Fitting a nanobody to a helical surface of a Gemella protein

A surface that mixes oily side chains with polar and charged ones poses a chemical problem: a binder has to cover the hydrophobic parts without stranding polar groups away from water. The helices of this target, the UPF0122 protein HMPREF1983_00499 from Gemella, presented such a mixture, with isoleucines and leucines among glutamines and acidic residues.

Target sequence: MEIEKIIQITQLYDFYSELLSEKQKQYLNDYFFYDLSLTEISENYSISKQAVSNNIKRTVAELEQFEEKLNLIKLNNERLFLLNEIKKITDNRDILDYIYQLEKLEN

Starting nanobody: EVQLVESGGGLVQPGRSLTLSCAASGSISGSDYMGWYRQAPGKQRELVAAIRKNYPVYADSVKGRFTISRDNAKNSIYLQMNSLRPEDTALYYCARLYIFSPPRNYWGQGTQVTVSS

Computed backbone of the complex, before any changes:
Amino acid sequence: MEIEKIIQITQLYDFYSELLSEKQKQYLNDYFFYDLSLTEISENYSISKQAVSNNIKRTVAELEQFEEKLNLIKLNNERLFLLNEIKKITDNRDILDYIYQLEKLEN
Amino acid sequence: EVQLVESGGGLVQPGRSLTLSCAASGSISGSDYMGWYRQAPGKQRELVAAIRKNYPVYADSVKGRFTISRDNAKNSIYLQMNSLRPEDTALYYCARLYIFSPPRNYWGQGTQVTVSS
């Protein structure tokens, strides 16, 4: 799997994982963050390799659908971009303090 | 503008190690992906490693040999490169990644890594 796809999936997980079931979270964590193989995951949970693969595939599709409908990542990127642009055109301490507070609202 | 300053490159023999550093002058959230790209002569720039919070990812060509890390207090990221090969010869760039948005990468000047006997 290409590194860019892995980054996309892990970023989706960070924004949307609370909408997933506990099993969905466990399989994605093991596969994408702990770098376990489908075989290792299947052995750890005593289920077929195909069942693990199917769960991961469906979960990724759900995460993609969440971003398609909610745009939380896209909006966060635009917010951060605009905040950085404002920082470039001001040295006003009060404005900069508000910008830093806005940046901290990001989860 | 966020400025990124790469350092730590050099000429080394195959099998040796180098550590690259990237210092950022602007605000970098721990939630942002930061990464290392490389570009060899005549090739496209490719992403070799990226990190967000404590979650690194690697290209297959460097997995097990390179380690990316982040020091948020210093606004810096690092690339530990072990078991260097001639194929790792390239100009290495640090960048912030904007995967779900139009490309807005802030490129540094790069640091040259040359692996030759």

Every structure, gain, loss and tie described here was computed, not measured. Residues are numbered sequentially along each chain, without an antibody numbering scheme.

Initially, the nanobody's CDR1 loop touched target I7 and T10, CDR2 spanned target I3 to D14, and CDR3 reached target Q8, L12, I73 and N77. Each step made substitutions in the baseline, the best nanobody so far.

1. The first step combined R52→K, V57→A and Y58→P in CDR2 with R104→N in CDR3. The arginines had formed salt bridges, R52 to target D14 and R104 to target E78. V57 had covered target I3, I6 and I7, while Y58 grazed I3. The variant ranked lower and was dropped. It could not be placed reliably on the target, so no contacts were available to explain the loss.

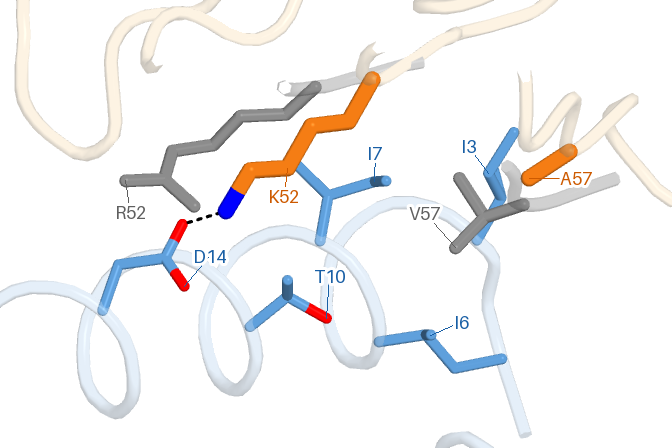
V57→A and R52→K, with old side chains in gray, new ones in orange, and target I3, I6, I7 and D14 in blue. In every panel, a dashed line is a polar contact in that particular model; some don't hold up in repeat predictions, and the text doesn't count them.

2. A50→F and Y58→L changed CDR2 residues that had rested against target I7 and brushed target I3, respectively. Predicted binding was about the same, and the baseline stayed. F50 spread across target I3, I6 and I7, but binder K53 lost its salt bridge to target D14. Added packing and lost polar contacts may have cancelled out.

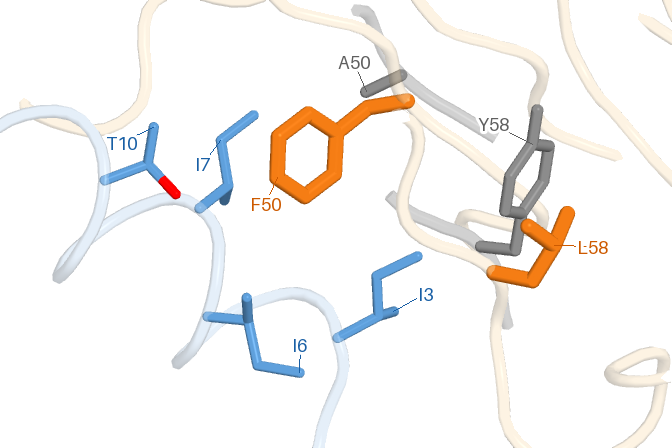
A50→F and Y58→L beside target I3, I6, I7 and T10.

3. R52→S replaced a salt-bridge partner of target D14, while F100→L replaced a CDR3 ring lying against target Q8, Q11, L12, E67 and I73. The pair was expected to hurt and was discarded. No dependable model of the complex emerged, leaving the cause open.

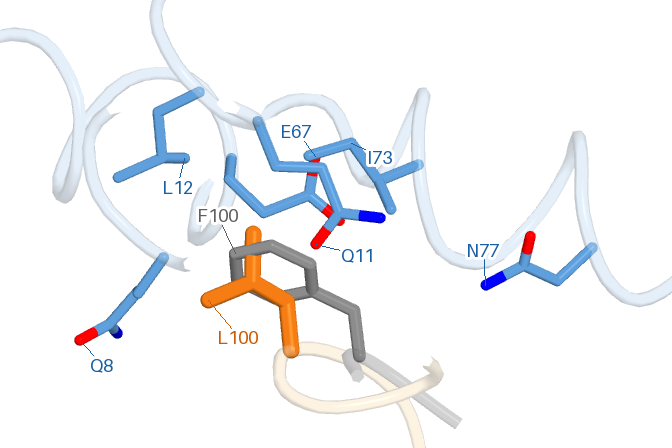
F100→L among target Q8, Q11, L12, E67 and I73.

4. Next came R52→H and V57→A, at the salt bridge to target D14 and the contact with target I3, I6 and I7. Together they were predicted to improve binding, and both entered the baseline. H52 lay against D14 and hydrogen-bonded to it, while A57 touched only I3. Smaller side chains may have seated CDR2 more comfortably, though neither substitution was tested alone.

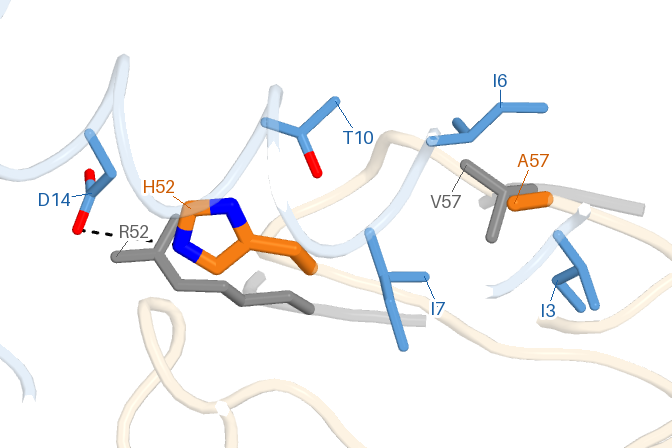
V57→A and R52→H facing target I3, I6, I7, T10 and D14.

5. In CDR1, Y33→S removed a ring that had contacted target I7 and Q11 and hydrogen-bonded to target T10. This design ranked higher and became the baseline. S33 formed a hydrogen bond to Q11, and binder H52 settled against T10 and Q11. In this setting, serine plausibly left room for the neighboring loop to approach.

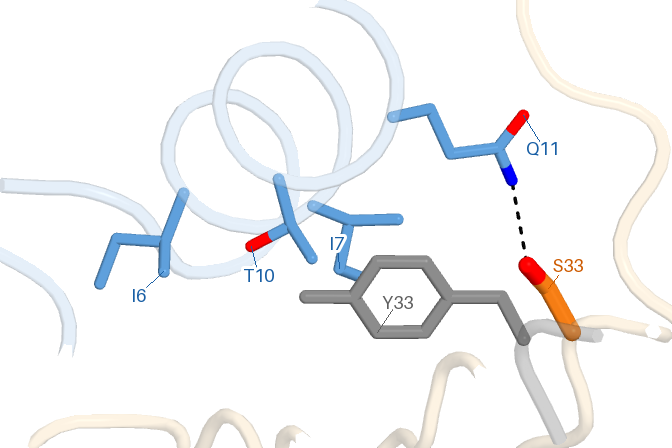
Y33→S near target I7, T10 and Q11.

6. H52→S was paired with F100→L. The histidine had touched target T10, Q11 and D14, and the phenylalanine target Q8, L12, E67 and I73. The result was a far poorer predicted binder and was set aside. S52 still hydrogen-bonded to D14, but L100 kept only E67, and binder K53 lost its salt bridge. Reduced hydrophobic burial and lost charge pairing could both have contributed.

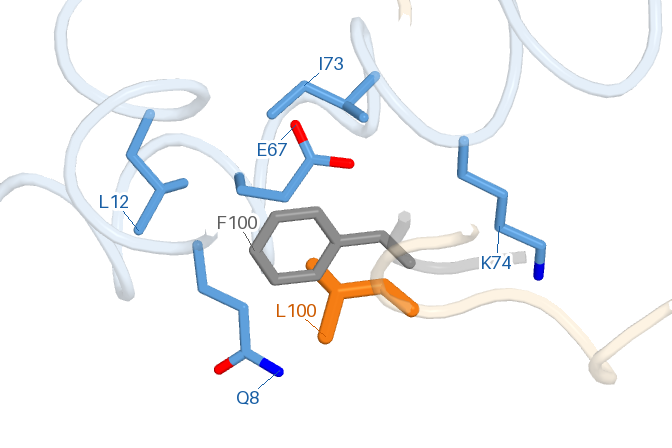
F100→L with target Q8, L12, E67 and I73.

7. This step joined H52→S to L97→I, Y98→F and S101→E in CDR3. H52 had lain on target T10, Q11 and D14, L97 on target I7, and Y98 on target N77, which S101 only skimmed. The combination was predicted to impair binding and was not kept. E101 hydrogen-bonded to N77 but sat near the negative charge of target E78, and binder K53 again lost its salt bridge. That recurring loss suggested H52 helped position its neighbor.

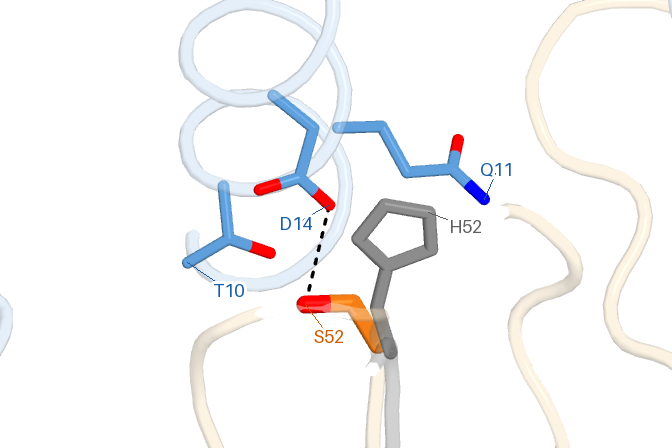
H52→S opposite target T10, Q11 and D14.

8. I99→P altered a CDR3 residue that had touched target I7, Q8 and Q11, with a backbone hydrogen bond to target N77. The ranking hardly moved, so isoleucine stayed. Proline preserved these contacts except Q8, suggesting that the loop could accommodate its constrained backbone.

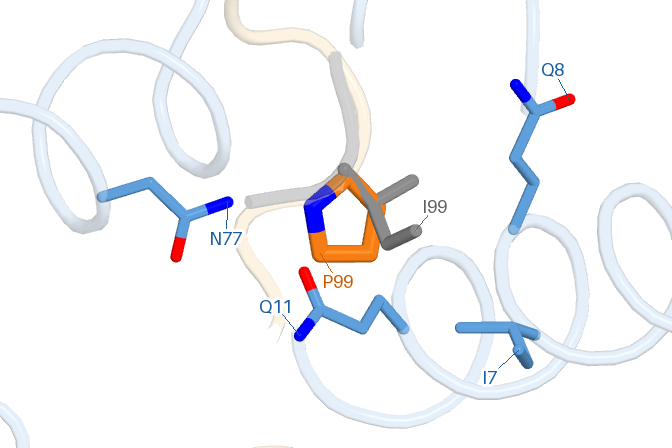
I99→P alongside target I7, Q8, Q11 and N77.

9. A57→L enlarged a CDR2 side chain that had been resting on target I6. It ranked far lower, and alanine remained. Leucine reached target I3, I6 and I7, while the salt bridge from binder K63 to target D35 disappeared. The extra bulk may have disturbed how the nanobody sat, consistent with the earlier gain when valine gave way to alanine alongside R52→H.

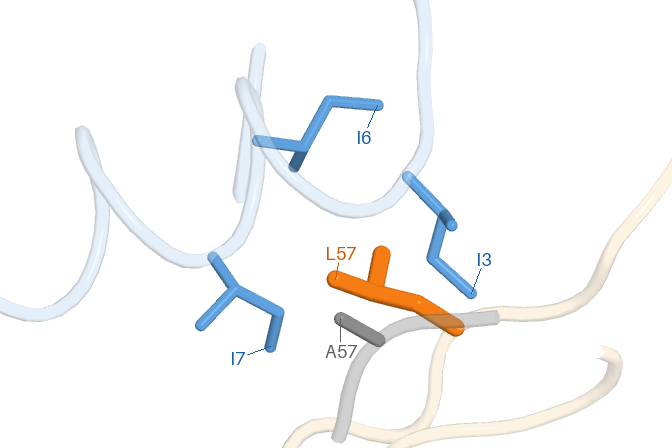
A57→L next to target I3, I6 and I7.

10. Y98→F removed the hydroxyl from a CDR3 ring that had leaned on target N77. The predicted effect was neutral, leaving the baseline unchanged. F98 only grazed N77, while binder S101 gained a hydrogen bond to it. The hydroxyl appeared dispensable.

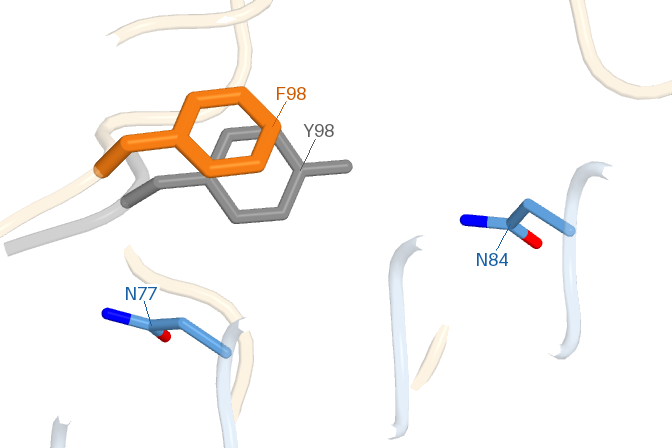
Y98→F near target N77 and N84.

11. Y98→R exchanged that same ring on target N77 for a flexible, positive side chain. The substitution was expected to hurt and was rejected. Arginine made little contact with N77, and binder I99 lost both its backbone bond there and its contact with target Q11. An aromatic ring may have supported the loop better.

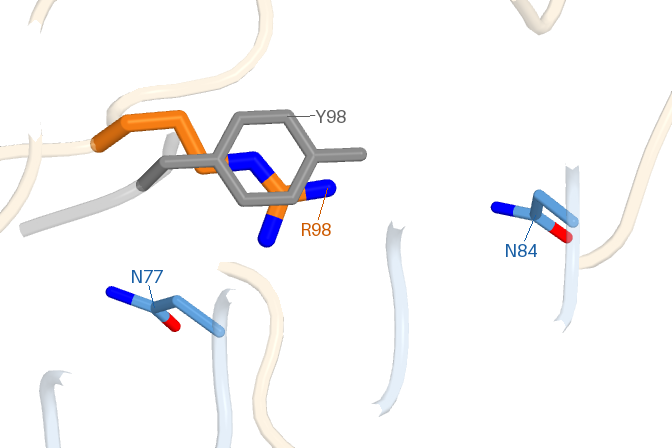
Y98→R near target N77 and N84.

12. H52→S and Y55→F in CDR2 accompanied I99→P and F100→L in CDR3. The former positions had covered target T10, Q11, D14 and F33, and the latter a patch including target I7, Q8, L12 and I73. Predicted binding fell sharply, and the baseline held. L100 retained the phenylalanine's partners this time, but S52 scarcely reached the target, and binder K53 and R104 lost their salt bridges. Those polar losses may have mattered, though no single substitution could be blamed.

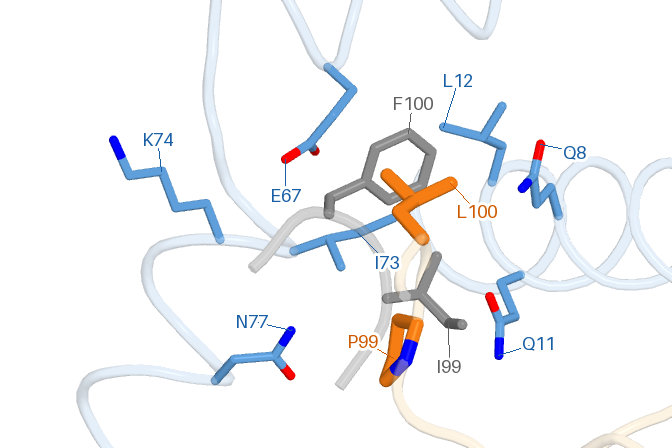
F100→L and I99→P among target Q8, Q11, L12, I73 and N77.

13. S33→H put a ring where the CDR1 serine had hydrogen-bonded to target Q11. This made a poorer predicted binder, so serine stayed. H33 contacted target I7 and Q11, but binder H52 lost its packing against Q11, as did binder K53 against target D14. Histidine may have competed with CDR2 for space in this particular arrangement.

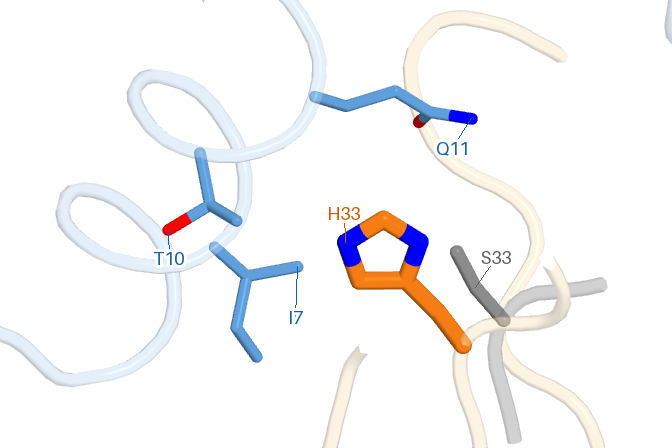
S33→H beside target I7, T10 and Q11.

14. Y98→F, I99→P, S101→D and P103→G changed CDR3 together. Y98 had contacted target N77, and I99 target I7, Q8, Q11 and N77. S101 had only brushed the surface, and P103 had no lasting contact. The set was expected to help and became the baseline. The nanobody shifted, with the P99 backbone now hydrogen-bonding to Q8, although D101 lay near the like charge of target E78. Since the first two substitutions had each been neutral alone, the gain probably involved the other two or a joint reshaping of the loop.

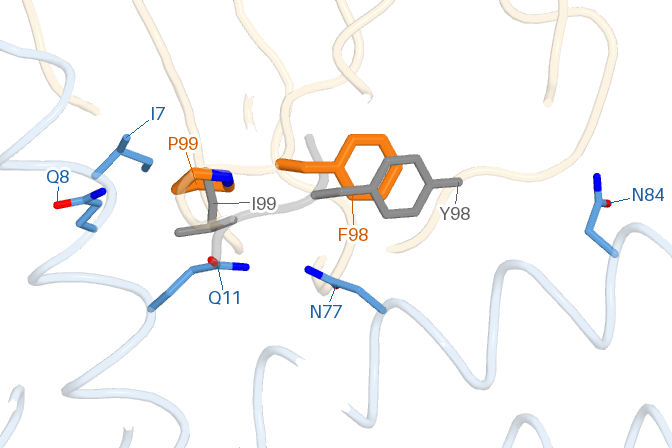
I99→P and Y98→F with target I7, Q8, Q11 and N77.

15. K53→R changed the CDR2 salt-bridge partner of target D14, and P99→H replaced the proline against target I7, Q8 and Q11. The pair was predicted to impair binding greatly and was dropped. R53 kept the salt bridge, but H99 lost both the packing and the backbone bond at Q8, and binder K63 parted from target D35. Disruption around Q8 was a plausible cause, though the arginine's effect could not be separated.

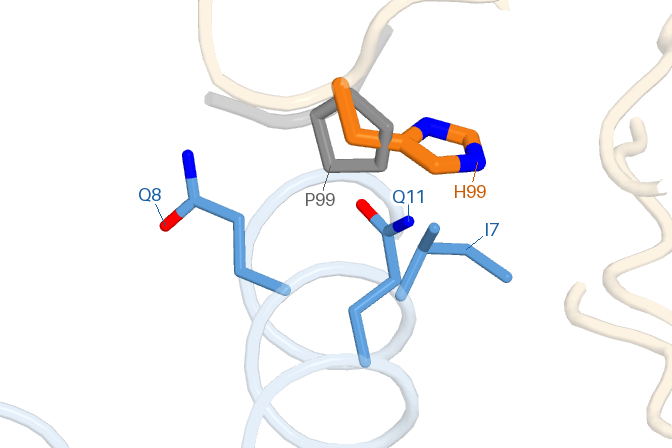
P99→H facing target I7, Q8 and Q11.

16. S33→Y restored the original CDR1 residue where serine by now made only glancing contact with target I7 and Q11. It ranked higher and was kept. Tyrosine lay against Q11 and hydrogen-bonded to its backbone, whereas it had earlier bonded to target T10. The shift that accompanied the CDR3 substitutions probably gave the ring a different fit, reversing the preference seen in step 5.

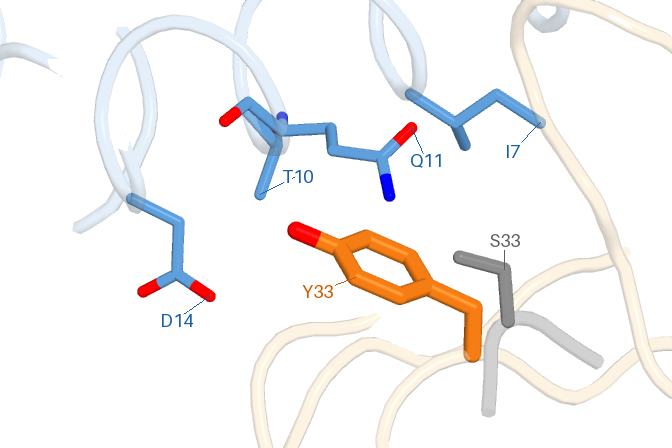
S33→Y near target I7, T10, Q11 and D14.

The design from step 16 was the best overall, ranking far above the start with a confidently modelled interface. It carried R52→H, V57→A, Y98→F, I99→P, S101→D and P103→G.

Final nanobody: EVQLVESGGGLVQPGRSLTLSCAASGSISGSDYMGWYRQAPGKQRELVAAIHKNYPAYADSVKGRFTISRDNAKNSIYLQMNSLRPEDTALYYCARLFPFDPGRNYWGQGTQVTVSS

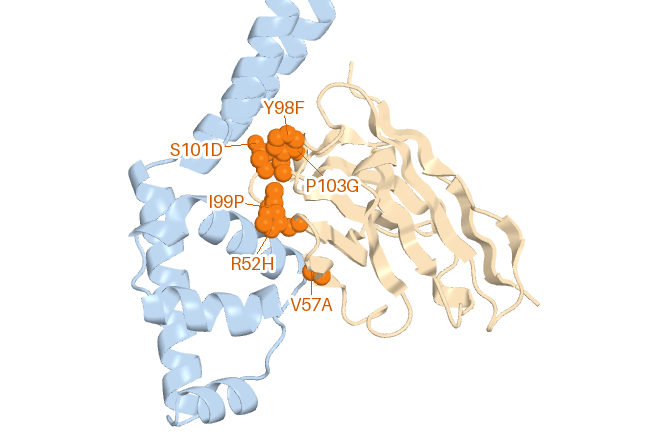
The final complex, with the target pale blue, the binder pale orange, and side chains that differ from the start as orange spheres.

The predictions favored a binder that followed the target helix from I3 to D14 with matching chemistry. At the hydrophobic end, framework L47 and a small A57 covered target I3. At the polar end, binder H52 lay against target T10 and D14, with binder K53 supplying the opposite charge to D14 and binder Y55 resting on target F33. In CDR3, the favored arrangement put an aromatic residue 98 by target N77, a nonpolar P99 against target I7, Q8 and Q11, and F100 over target L12 and I73. Binder position 33 did best with a hydrogen bond to target Q11, from serine or tyrosine depending on the surrounding loops.

The predictions disfavored leucine at binder position 57, arginine at 98 and histidine at 33, each tested alone. Combinations containing S52 or L100, or R53 with H99, also ranked lower. Extra hydrophobic contact was no guarantee of better predicted binding, and a position was worth revisiting once the nanobody had shifted on the target.